A lysine projects from a strand of the target, a DUF1488 domain-containing protein from Burkholderiales, and both chains of the starting antibody Fv gather around it. All structures and outcomes here come from computation, not from experiment.

Target: MEISFPNLVMPKVTAMGTISFQTLVDGEYIWCEISCEALRDHFGAHSMDGNDLLYSFHMSKEEILQTARNYLELNGGRPVLLMAVNFK

Starting design: VH: QVQLKESGPGLVAPSQSLSITCTVSGFSLTDYTVHWVRQPPGKGLEWLGVIDAFGRIEYNSALMSRLSINRDNSKSQVFLKLNSLQTDDTAIYYCAREDHAIGFYPDYWGQGTLVTVSA VL: DIQMTQSPASLSASVGETVTITCRASENIDIWLAWYQHKQGKSPQLLVYNANNLAEGVPSRFSGSGSGTQFSLKINSLQPEDFGSYYCQHVWTSPYTFGGGTKLEIK

Numbering is sequential along each chain. The lysine, target Lys12, meets heavy Phe104 and light Trp32, Val91 and Trp92. Elsewhere, CDR-H3 lies along target Tyr29 to Trp31, CDR-H2 spans target Met16, Glu33 and Pro79 to Leu81, and CDR-H1 reaches target Arg78.

## Design 1: heavy 50

Heavy V50L scores level with the starting design. The CDR-H2 valine only grazes target Met16, and the longer leucine finds no lasting contact. Valine stays.

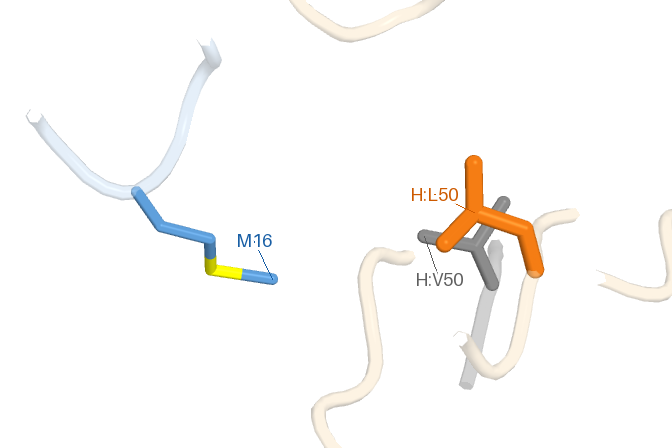
Heavy V50L beside target Met16, with the old side chain gray, the new one orange and target residues blue. In every panel, a dashed line is a polar contact in that particular model; the text counts only contacts that most of the models share.

## Design 2: light 32 and 91

Light W32Q with light V91Y scores far below the starting design. Light Trp32 had rested against target Lys12, while the light Val91 backbone hydrogen-bonded to it. The variant cannot be placed reliably. Losing the broad indole or crowding the lysine with tyrosine could be responsible, and both changes are dropped.

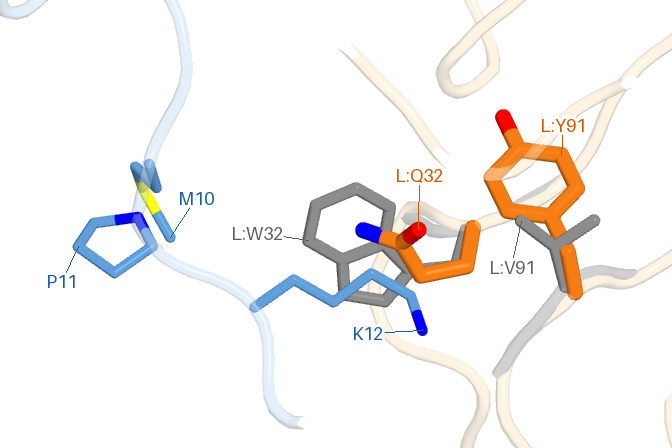
Light W32Q and V91Y, overlaid on the earlier pose, near target Met10, Pro11 and Lys12.

## Design 3: heavy 58

Heavy E58A outperforms the starting design in silico. Alanine keeps the glutamate's contacts with target Ala15 and Met16, and heavy Asp52 now also meets that methionine. A methyl group probably suits this nonpolar loop better than a carboxylate, which is costly to strip of water. This becomes the best design so far.

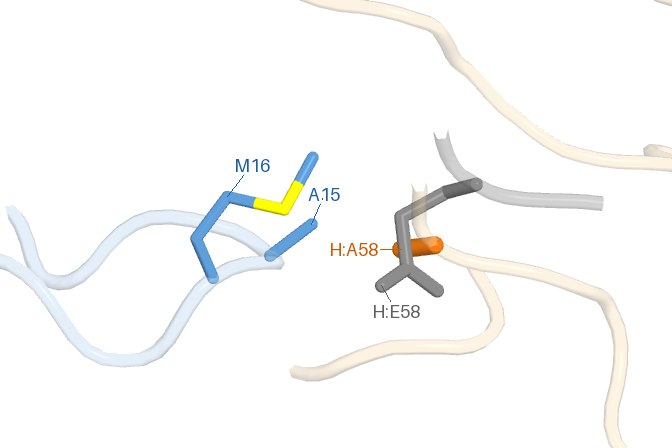
Heavy E58A beside target Ala15 and Met16.

## Design 4: heavy 56 and 57

Heavy R56I with heavy I57L falls far below the best design so far. Heavy Arg56 had lain against target Met16 and Leu81 and formed a salt bridge with target Glu33, whereas heavy Ile57 only brushed the methionine. No dependable pose emerges. Losing the arginine is the likelier cause, though it is not tested alone. Neither change is kept.

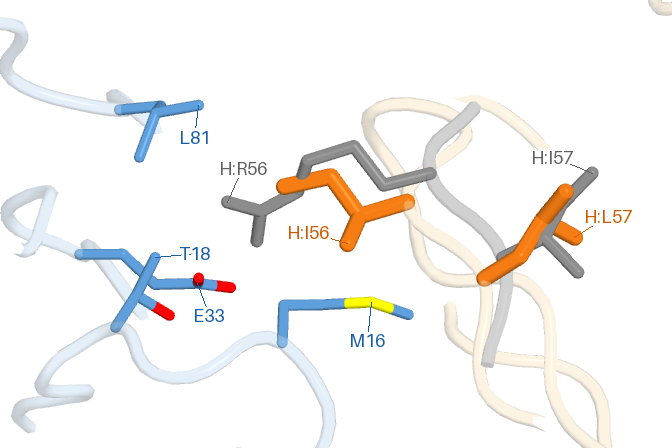
Heavy R56I and I57L, overlaid on the earlier pose, near target Met16, Thr18, Glu33 and Leu81.

## Design 5: heavy 54 and 104

Together, heavy F54A and heavy F104H are predicted to weaken binding. Alanine loses the phenylalanine's hold on target Pro79, Val80 and Leu81. Histidine retains target Lys12 and Trp31 but not Ser20. CDR-H1's bonds to target Arg78 also vanish, as does light Trp92's backbone bond to the lysine. Uncovering the hydrophobic loop may explain the decline, and both changes are discarded.

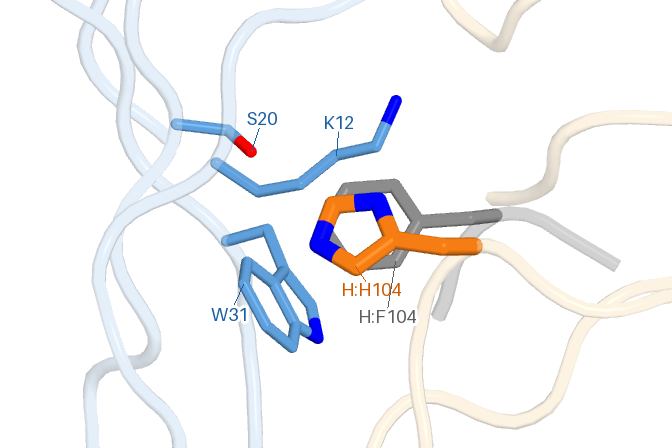
Heavy F104H among target Lys12, Ser20 and Trp31.

## Design 6: heavy 104 and light 30

Heavy F104D with light D30Y scores above the best design so far. Heavy Asp104 gives up the ring's contacts with target Ser20 and Trp31 but forms a salt bridge with target Lys12. Light Tyr30 touches and hydrogen-bonds to target Asn51, which the shorter aspartate did not engage. Light Trp92 trades its backbone bond to the lysine for contact with target Gly50. Either new polar pairing could help, and both changes carry forward.

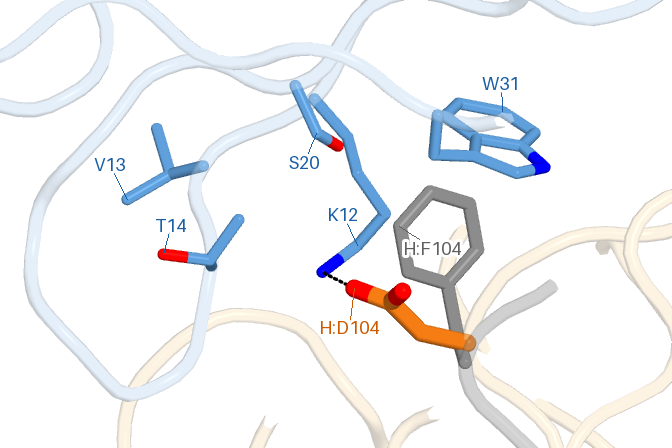
Heavy F104D with target Lys12, Val13, Thr14, Ser20 and Trp31.

## Design 7: light 30 and 96

With light Y30K and light Y96K, the design underperforms badly in silico. Light Lys30 still hydrogen-bonds to target Asn51, but light Lys96 loses the tyrosine's packing and hydrogen bond at target Ala15. Neighboring contacts go too, including light Val91's bond to target Lys12. Added positive charge near that lysine may be unfavorable. Both tyrosines stay.

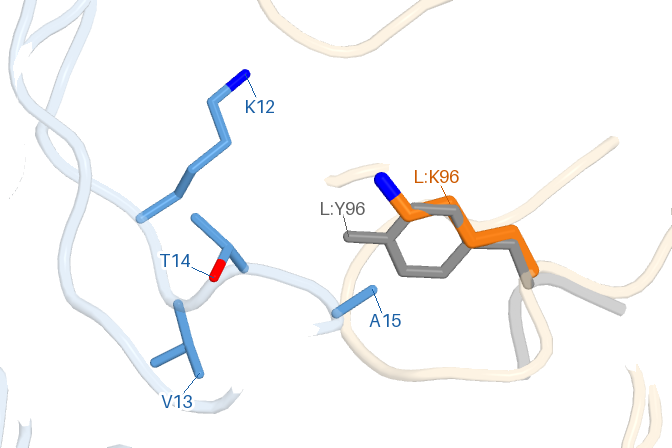
Light Y96K near target Lys12, Val13, Thr14 and Ala15.

## Design 8: heavy 107 and light 30

Heavy D107V with light Y30H is predicted to strengthen binding. Neither residue at heavy 107, in CDR-H3, holds any target contact. Light His30 keeps the hydrogen bond to target Asn51 without the tyrosine's packing. The contacts do not explain the gain, but the pair enters the best design so far.

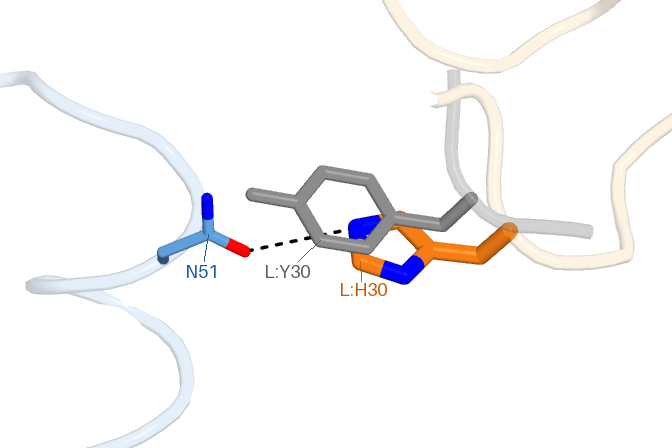
Light Y30H beside target Asn51.

## Design 9: heavy 54 and light 31

Heavy F54Y with light I31T leaves predicted binding about the same. The more polar ring sits only loosely against target Pro79 to Leu81, and threonine loses a faint touch on target Met10. Heavy Ala101 gains a backbone bond to target Gln22 while heavy Thr30 loses its bond to target Arg78, so small shifts may cancel. Neither change is adopted.

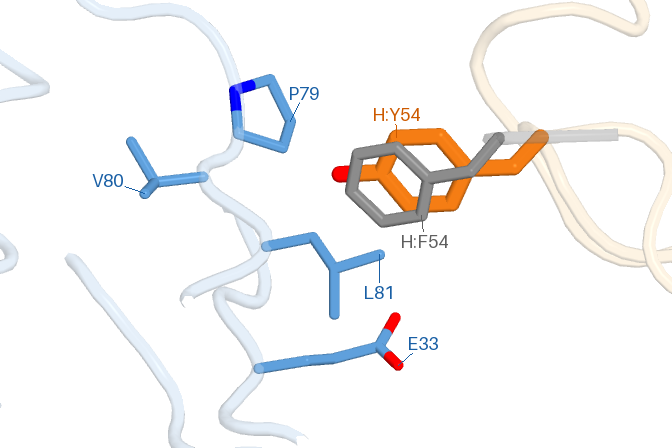
Heavy F54Y near target Glu33, Pro79, Val80 and Leu81.

## Design 10: light 31 and 94

Light I31T with light S94Q ties with the best design so far. Threonine again misses target Met10, and glutamine leans on target Ala15 just as serine did, adding no hydrogen bond. Both are set aside.

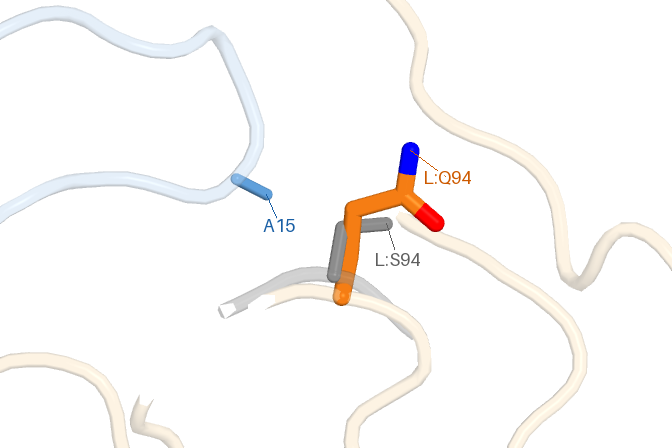
Light S94Q beside target Ala15.

## Design 11: heavy 52

Heavy V52 in place of aspartate, the change D52V, is predicted to weaken binding sharply. Valine keeps contact with target Met16 and removes a negative charge near target Glu33. Yet heavy Arg56 loses its salt bridge to that glutamate, and heavy Ala58 loses the methionine. The aspartate may position the arginine or shape CDR-H2, and it stays.

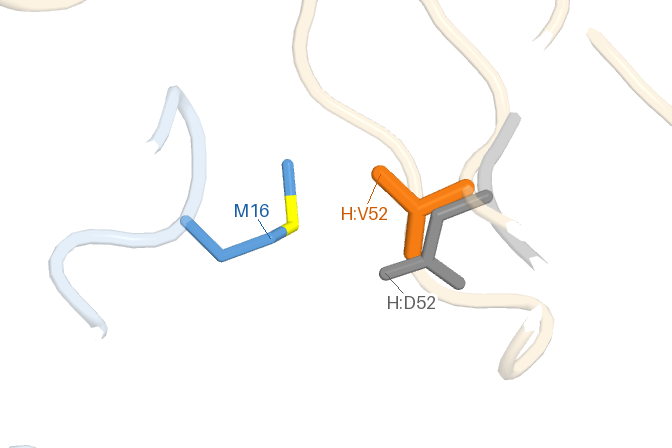
Heavy D52V beside target Met16.

## Design 12: heavy 53 and light 93

Heavy A53L with light T93G outperforms the best design so far in silico. Neither original residue engaged the target. Leucine now reaches target Pro79, and glycine forms a backbone-to-backbone hydrogen bond with target Val13, perhaps because it lets CDR-L3 bend closer. Light Trp92 and Tyr96 gain target Lys12 and Thr14 respectively, while heavy Thr30 and Phe54 lose their links to target Arg78 and Val80. Both changes are kept.

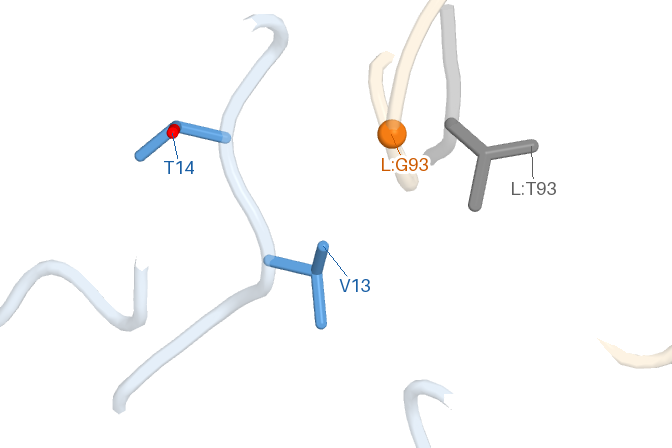
Light T93G beside target Val13 and Thr14.

## Design 13: light 30 and 92

Light H30Y with light W92F makes little difference to predicted binding. Tyrosine preserves the bond to target Asn51 and adds contact with target Leu54. The smaller phenylalanine holds target Val13 and Leu54 but releases Lys12 and Gly50. These effects may offset each other, and neither change is retained.

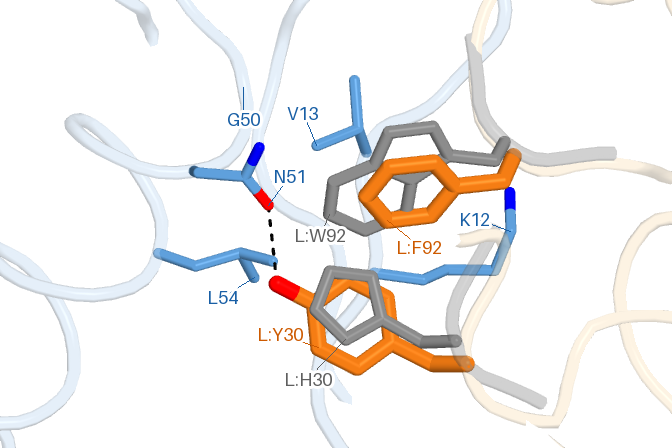
Light W92F and H30Y with target Lys12, Val13, Gly50, Asn51 and Leu54.

## Design 14: heavy 100 and light 92

Heavy H100N with light W92Y scores on a par with the best design so far. Asparagine reproduces histidine's contacts with target Gln22 and Tyr29 to Trp31, plausibly because the hydrogen bonds all involve backbone atoms. Light Tyr92 keeps only target Val13 and Leu54, and light Tyr96 slips off target Thr14. Histidine and tryptophan remain.

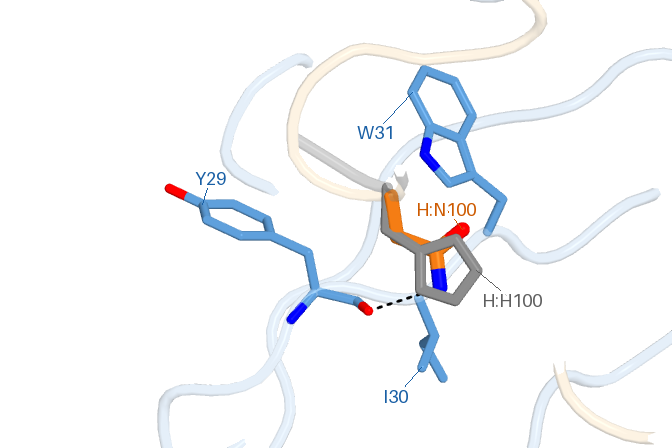
Heavy H100N along target Tyr29, Ile30 and Trp31.

## Design 15: heavy 53 and light 96

Heavy L53I with light Y96H neither outperforms nor underperforms in silico. Isoleucine covers target Pro79 as leucine did. Histidine still touches target Ala15 but lacks the tyrosine's hydrogen bonds to its backbone and to target Lys12. The contacts do not show why this costs so little. Neither change carries forward.

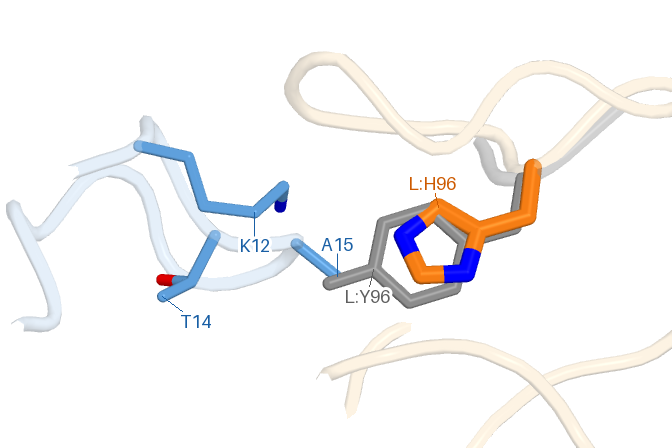
Light Y96H near target Lys12, Thr14 and Ala15.

## What this target wants

Design 12 is best overall and scores far above the start, with a confidently modelled interface. It carries heavy A53L, E58A, F104D and D107V, and light D30H and T93G.

Final design: VH: QVQLKESGPGLVAPSQSLSITCTVSGFSLTDYTVHWVRQPPGKGLEWLGVIDLFGRIAYNSALMSRLSINRDNSKSQVFLKLNSLQTDDTAIYYCAREDHAIGDYPVYWGQGTLVTVSA VL: DIQMTQSPASLSASVGETVTITCRASENIHIWLAWYQHKQGKSPQLLVYNANNLAEGVPSRFSGSGSGTQFSLKINSLQPEDFGSYYCQHVWGSPYTFGGGTKLEIK

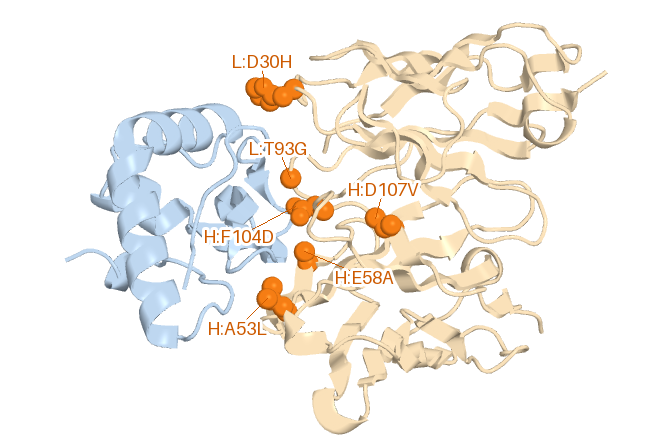
The final complex, with the target pale blue, the binder pale orange and side chains differing from the start as orange spheres.

The predictions favor surrounding target Lys12 with an acid at heavy 104, tryptophan at light 32 and a compact valine at light 91. Glycine at light 93 allows backbone pairing with target Val13, aromatic rings suit light 92 and 96, and histidine or tyrosine at light 30 reaches target Asn51.

On the heavy side, they favor alanine at 58 against target Ala15 and Met16, and a branched hydrophobe at 53 with an aromatic at 54 over the target Pro79 loop. Heavy Asp31 pairs with target Arg78, and histidine or asparagine at heavy 100 fits along target Tyr29 to Trp31. Many of these preferences rest on paired changes.

The clearest thing to avoid is replacing heavy Asp52 with a hydrophobe, even though it sits near a like charge. Designs that remove heavy Arg56, shrink heavy Phe54 to alanine, alter light 32 and 91 together, or put lysines at light 30 and 96 are also predicted to bind more weakly.